The binder covered a mixed surface of helices and loops on the LprI-like N-terminal domain-containing protein from Asticcacaulis, annotated as a lysozyme inhibitor. The site combined several methionines with acidic side chains and exposed backbone.

Target sequence: MLRYLTLAIIVFSASEAAAQSPDCVNAMTQADMNICADRDYARADAELNRIYKQVRETLKPDAKATQLLITAQRQWIGFRDATCGLEAYPNTGGSMYGMVLTTCKTGLTDARTKDLTGILER

Starting minibinder, 75 residues: MLTVEQKKKIIYDYINELERVLDNPGSRGNKILLKYLMKIAKLLLELYEEIKNSEGVEDAYERIMRIIERIRAAQ

Co-folded model of the target and the binder:
Amino acid sequence: MLRYLTLAIIVFSASEAAAQSPDCVNAMTQADMNICADRDYARADAELNRIYKQVRETLKPDAKATQLLITAQRQWIGFRDATCGLEAYPNTGGSMYGMVLTTCKTGLTDARTKDLTGILER
Amino acid sequence: MLTVEQKKKIIYDYINELERVLDNPGSRGNKILLKYLMKIAKLLLELYEEIKNSEGVEDAYERIMRIIERIRAAQ
Repeated sequence: MLRYLTLAIIVFSASEAAAQSPDCVNAMTQADMNICADRDYARADAELNRIYKQVRETLKPDAKATQLLITAQRQWIGFRDATCGLEAYPNTGGSMYGMVLTTCKTGLTDARTKDLTGILER
Repeated sequence: MLTVEQKKKIIYDYINELERVLDNPGSRGNKILLKYLMKIAKLLLELYEEIKNSEGVEDAYERIMRIIERIRAAQ
């Protein structure tokens, strides 16, 4: 009963900021799943920013390498947004749009972090 | 409390949305997304069980089960 009510309410309950932290292992509503997908993206984004900062510090003595990194990251951001916009586009206006978009960005962000980490390991 | 007609609408709206997602090759390769889709599909099956004896839901079980199999095949 409660599970079915929360499925039926998925559209309402994702309302406010500062909402409680759902158990993302056992997320039981689409609203909880959306929060968990957003949190996973925030985790991926924070890790990318941390690794990018480390790469910037590693390259700092070399102005040309630094500029190449900055340019590559700006272009990668555009690639991420366009690629994930294309994936989510068929679901525009629908209930799955946000989850498709967010999960796509998370996957690309994790992959970018792996690539940048490879620079630190050289 | 949701009426039977409200439950039917929810079930078919989500069936349509999930089929639309799975029709997109990019989404079938999105492993993070597929985990969430499986959870949603299983919740739809539970909701269907509440109204399975109602008129107008005769194909819902088959479509939900097909969605589940499509997700598994993509994983």

On the target, one stretch of the site ran from Cys24 to Asp40 and the other from Glu87 to Asp110. Each candidate introduced mutations into the template, the best binder up to that point. All structures and effects were computed rather than measured, each effect coming from a comparison of predicted interfaces.

## Candidate 1

Ser27Leu with Ile68Lys had a positive predicted effect and became the template. In the binder's second helix, Ser27 had hydrogen-bonded to target Glu87, whereas leucine only brushed Glu87 and Val100. Position 68 made no lasting contact in either form. Binder Glu17 and Leu18 gained packing on target Met96, and Glu17 bonded to the Ser95 backbone, so the benefit may have been indirect.

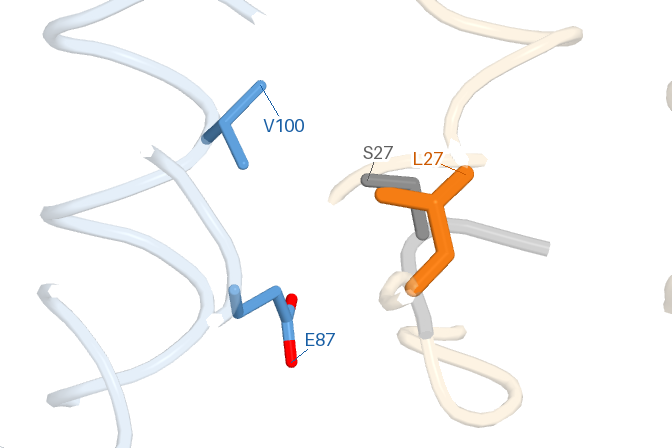
Ser27Leu beside target Glu87 and Val100, with the old side chain gray, the new one orange and target residues blue. Dashes in these pictures mark polar contacts in a single prediction; the text counts only contacts that most of the models share.

## Candidate 2

For Gly26Lys, Arg28Asp, Ile32His and Tyr36Asn, the predicted effect was strongly negative. No reliable binding mode emerged. In the binder's third helix, Ile32 had rested on target Thr103 and Thr106. Tyr36 had lain against target Met33, Cys36, Ala37, Met99 and Thr103 while hydrogen-bonding to Asp40 and the Ala37 backbone. Asparagine was probably too short to fill that space, although the other mutations may have contributed.

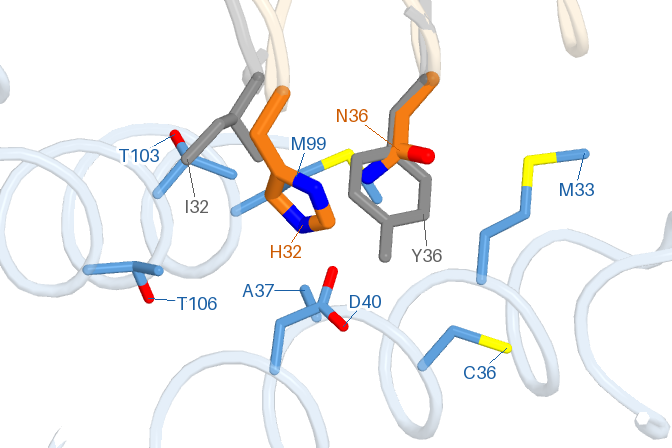
Tyr36Asn and Ile32His, overlaid on the template's pose, near target Met33, Asp40, Met99, Thr103 and Thr106.

## Candidate 3

The predicted effect of Arg72Glu was positive, and it was carried forward. Neither residue, in the binder's fourth helix, held a contact with the target. The pose nevertheless shifted: binder Tyr14 met target Ser95, the Glu17 backbone bonded to Asn91, and Asn24 left Pro90 and Asn91 and gained a bond to Glu87. The contacts did not explain how this remote charge reversal acted.

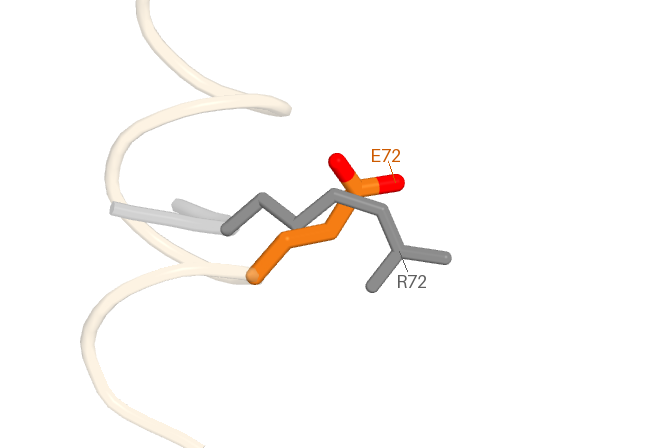
Arg72Glu, with no target residue near enough to be drawn.

## Candidate 4

Tyr36Arg and Leu47Gly produced a large negative predicted effect. Arginine formed a salt bridge with target Asp40 and a hydrogen bond to Thr103, but lacked the tyrosine's packing on Met33 and Cys36 and its bonds to target backbone. Charge pairing apparently could not replace the ring, though glycine at position 47 may also have loosened the binder's third helix.

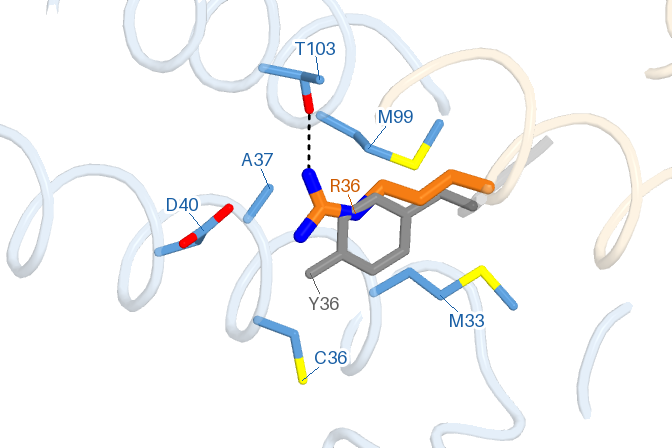
Tyr36Arg among target Met33, Cys36, Ala37, Asp40, Met99 and Thr103.

## Candidate 5

With Glu17Asn and Val21Met in the first helix, the predicted effect was sharply negative. The complex could not be modelled with confidence. Glu17 had packed on target Gly94 and Met96 and bonded to the backbone of Ser95 and Met96, while Val21 had only grazed the target. Losing the carboxylate or crowding the site with methionine could each have been responsible.

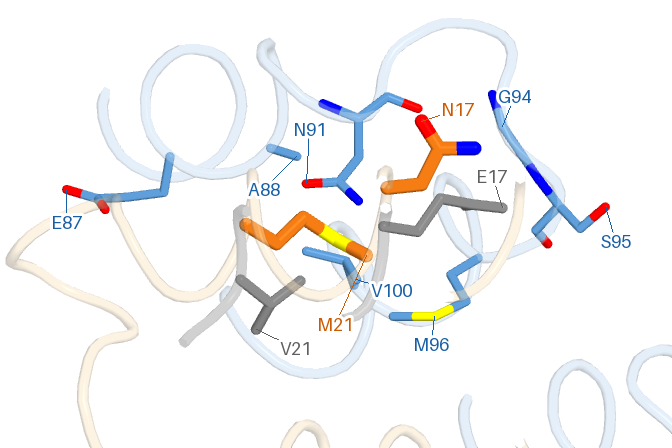
Glu17Asn and Val21Met, superposed on the template's pose, near target Asn91, Ser95, Met96 and Val100.

## Candidate 6

Combining Glu17Gln, Val21Ala, Asn30Gly and Lys68Ile gave a strongly negative predicted effect. Glutamine preserved the glutamate's contacts, and alanine touched the target as lightly as valine had. Glycine, however, removed the bond from binder loop residue Asn30 to the target Thr103 backbone. Binder Tyr14 also lost its bond to target Gln30, and Asn24 its bond to Glu87, suggesting a weakened polar network.

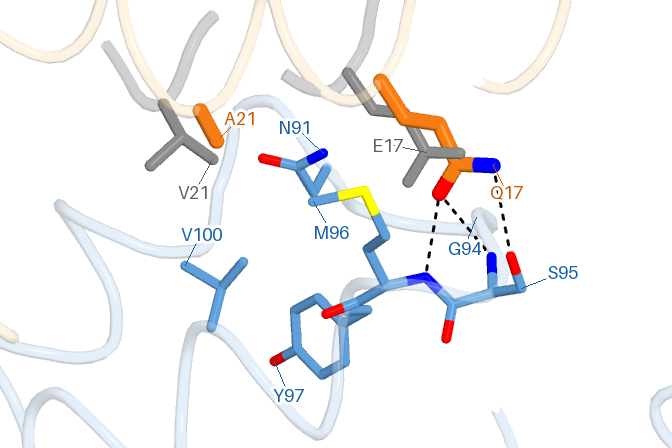
Glu17Gln and Val21Ala beside target Asn91, Gly94, Ser95, Met96 and Val100.

## Candidate 7

Tyr14Ser and Asn24His had a predicted effect that was large and negative. From the first helix, Tyr14 had bonded to target Gln30 and covered Ser95 and Met96, a surface the small serine scarcely reached. In the following binder loop, histidine leaned on target Pro90 and lacked the asparagine's bond to Glu87. Either loss plausibly mattered.

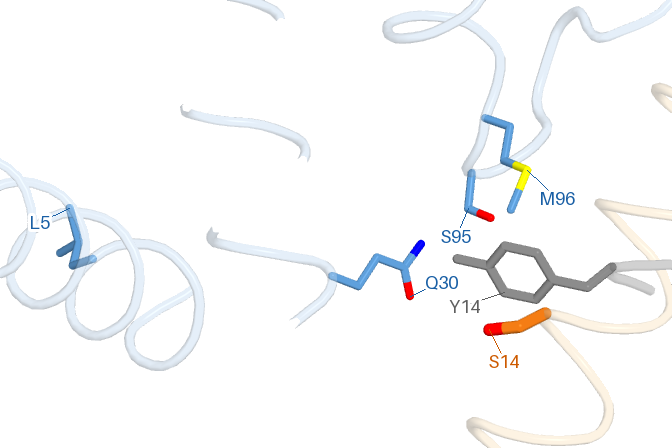
Tyr14Ser near target Gln30, Ser95 and Met96.

## Candidate 8

Arg20Ile, Ile32Ser, Tyr36Leu and Glu50Leu together had a heavily negative predicted effect, leaving the binder's placement uncertain. Arg20 had packed on target Pro90 and bonded to its backbone, and Ile32 had touched Thr106. Leucine kept position 36 hydrophobic but had no hydroxyl to offer target Asp40, one possible cause among several.

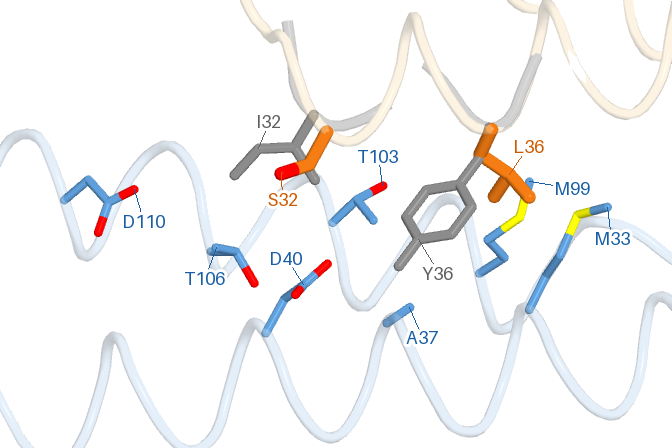
Tyr36Leu and Ile32Ser, laid onto the template's pose, near target Met33, Asp40, Met99 and Thr106.

## Candidate 9

The pair Ile32Thr and Leu43Ile, both in the third helix, had a negative predicted effect. Threonine packed on target Thr103 where isoleucine had met Thr106. Ile43 kept the leucine's contact with target Met28 and added Tyr4. Reduced hydrophobic bulk at position 32 was a plausible cause, but was not tested alone.

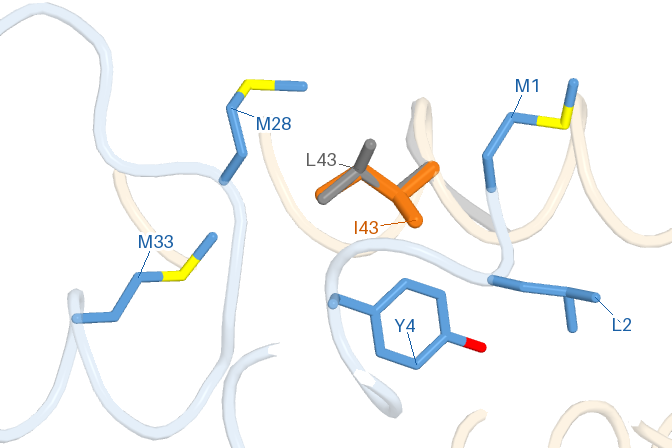
Leu43Ile beside target Tyr4, Met28 and Met33.

## Candidate 10

When Leu33Asn was joined with Leu47Phe, the predicted effect was strongly negative. Binder Leu33 had packed on target Val100 and Thr103. The variant adopted a different pose, with asparagine bonded to target Asn91 and phenylalanine lying on Met28. Removing a hydrophobic anchor while adding an aromatic group elsewhere may have moved the binder.

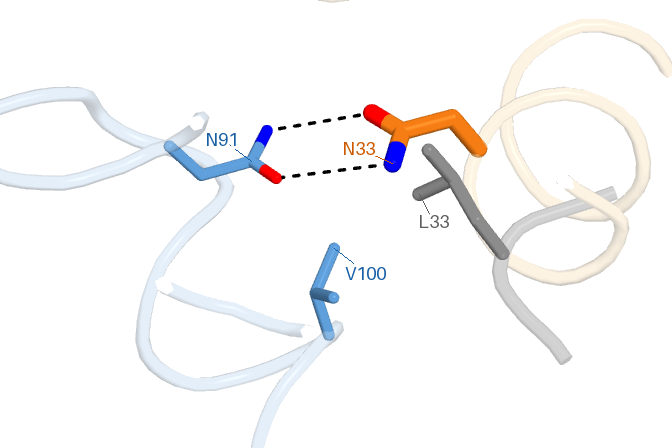
Leu33Asn with target Asn91 and Val100, the old binder laid onto the new pose.

## Candidate 11

Glu17Tyr, Leu27Val, Tyr36Val and Leu44Trp yielded a large negative predicted effect. No dependable pose was found. The mutations placed a bulky ring against the target's Gly94–Met96 segment, shortened a leucine that had packed on target Glu87, Val100 and Cys104, and removed the Tyr36 ring and hydroxyl. Their shares could not be separated.

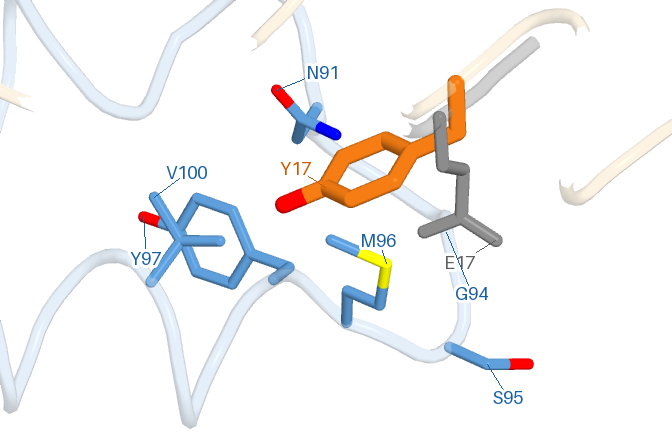
Glu17Tyr, overlaid on the template's pose, near target Asn91, Gly94, Ser95 and Met96.

## Candidate 12

On its own, Leu43Glu had a negative predicted effect. Glutamate still lay against target Met28, but a carboxylate presumably suited that nonpolar side chain less well than leucine. The change also reached the first helix, where binder Tyr14 lost target Gln30 and Ser95 and Glu17 lost Asn91.

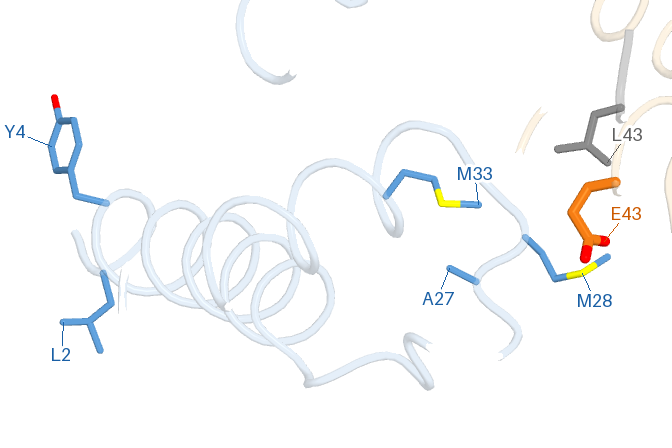
Leu43Glu beside target Ala27, Met28 and Met33.

## Candidate 13

For Glu17Asp, Arg20Thr, Leu43Ile and Glu50Lys, the predicted effect was positive, and all four entered the template. Asp17 kept the backbone bond to target Asn91 and packing on Met96, but lacked the glutamate's bonds to the Ser95 and Met96 backbone. Thr20 gave up the arginine's bond to target Pro90 and packed on both Pro90 and Asn91. Ile43 stayed on target Met28, and position 50 remained off the interface. Shorter side chains may have fitted the target loop more snugly, but no mutation could be credited individually.

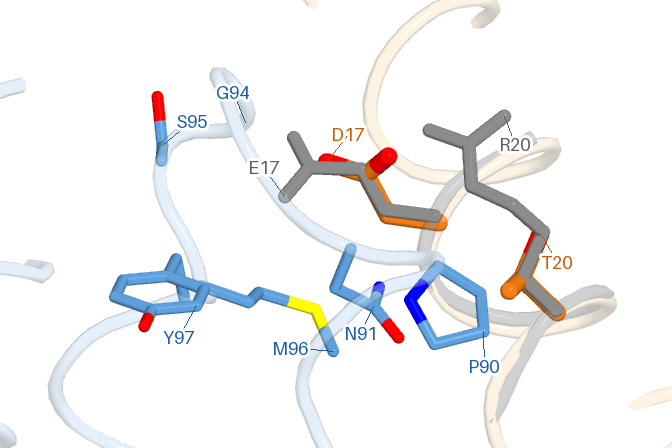
Glu17Asp and Arg20Thr against target Pro90, Asn91, Gly94, Ser95 and Met96.

## Candidate 14

Lys39Val was predicted to have a negative effect. The long lysine had reached from the third helix to hydrogen-bond with the target Val25 backbone, whereas valine packed on Met33. Binder Tyr36 gained target Thr103 but lost its bond to the Cys36 backbone. The added packing apparently did not repay the lost polar contacts.

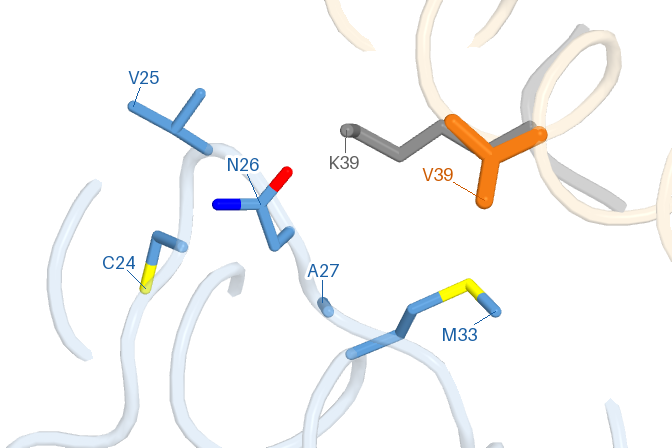
Lys39Val near target Val25, Ala27 and Met33.

## Candidate 15

The predicted effect of Leu37Arg with Ile43Ala was severely negative, and the binder had no well-defined position. Leu37 had packed on target Met96 and Ile43 on Met28. Putting a charge beside one methionine and withdrawing bulk from the other probably undermined the third helix's hydrophobic face.

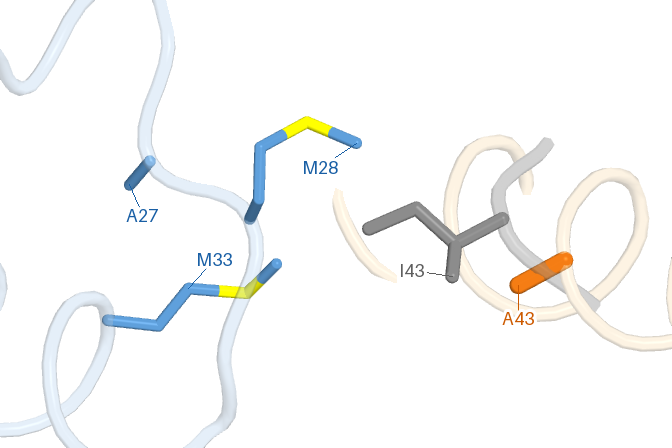
Ile43Ala, superposed on the template's pose, near target Ala27, Met28 and Met33.

## Candidate 16

Asp17Gln, Thr20Arg, Leu37Ser and Ile43Leu had a strongly negative predicted effect. Again no trustworthy complex was obtained. Arg20 and Leu43 had been present in earlier templates, and Gln17 had previously been modelled in contact with the target. Suspicion therefore fell on Ser37, too small and polar to cover target Met96 as leucine had, although it was not isolated.

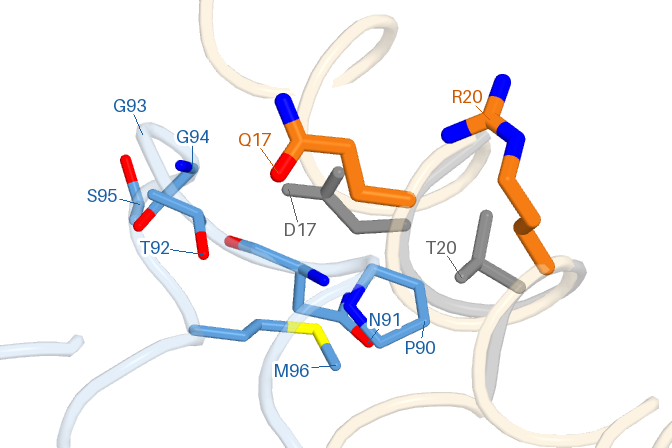
Asp17Gln and Thr20Arg, laid onto the template's pose, along target Pro90 to Met96.

## Candidate 17

Introducing Tyr14His and Ile40Tyr had a large negative predicted effect. Histidine bonded to target Gln30 and Ser95 but no longer covered Met96. Tyr40 retained the isoleucine's packing on target Met33, Met96 and Met99, and added Gln30 and a bond to Asn34. The richer contacts did not explain the outcome, though the larger residue may have strained the fit among the methionines.

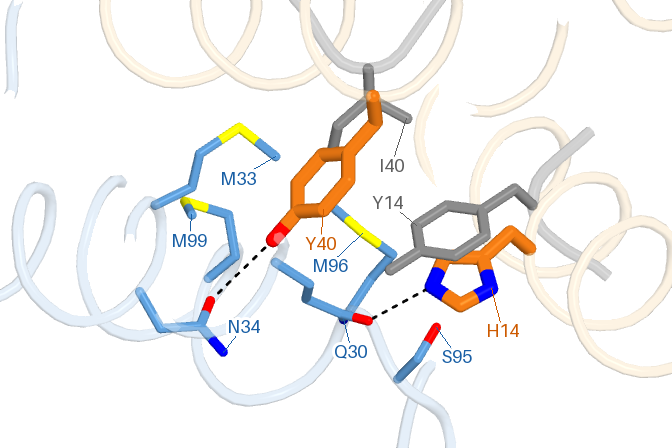
Ile40Tyr and Tyr14His among target Gln30, Met33, Asn34, Ser95, Met96 and Met99.

## Candidate 18

Asn53Gly was essentially neutral in its predicted effect, and the template was kept. Neither residue in this binder loop engaged the target, consistent with a tolerant position outside the interface.

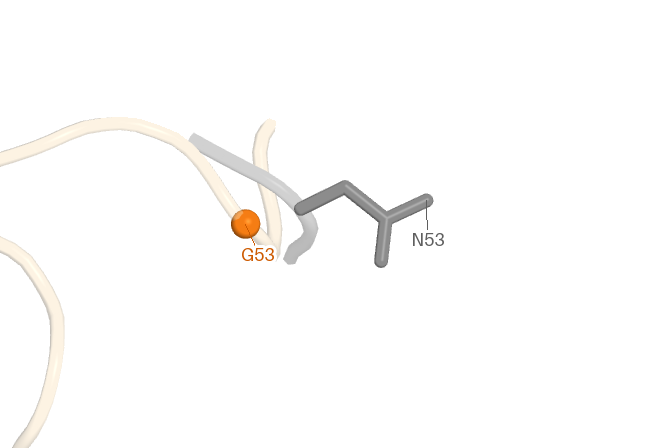
Asn53Gly, with no target residue close enough to be shown.

## Final design

Candidate 13 was the best overall, carrying Glu17Asp, Arg20Thr, Ser27Leu, Leu43Ile, Glu50Lys, Ile68Lys and Arg72Glu. Its interface was confidently modelled and was predicted to be far better than that of the starting design.

Final sequence: MLTVEQKKKIIYDYINDLETVLDNPGLRGNKILLKYLMKIAKILLELYEKIKNSEGVEDAYERIMRIKERIEAAQ

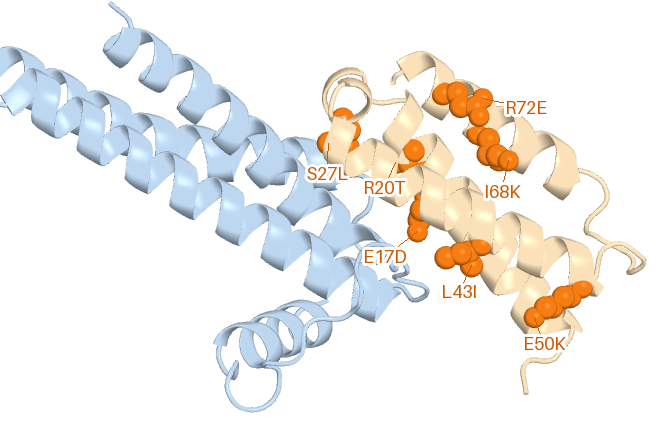
The final complex, with the target pale blue, the binder pale orange and side chains differing from the start as orange spheres.

The predictions favored an aliphatic face on the binder's third helix: Ile32 and Leu33 against target Thr103, and Leu37, Ile40 and Ile43 against the methionines. Within that face they favored Tyr36, with a ring to lie on target Met33 and Met99 and a hydroxyl for Asp40. Around it they favored hydrogen bonds from binder Tyr14 to target Gln30, Asn24 to Glu87, Asn30 to the Thr103 backbone and Lys39 to the Val25 backbone. Compact Asp17 and Thr20 were accommodated at the target's Pro90–Met96 segment, as was Leu27 beside Val100.

The clearest things to avoid, from single mutations, were an acidic residue at binder position 43 and a short hydrophobic one at 39. Evidence from combined mutations also argued against replacing either interface tyrosine, making positions 32, 33 or 37 polar, or enlarging position 40. Additional contacts did not guarantee a better prediction, whereas a surface change away from the target, Arg72Glu, did improve it.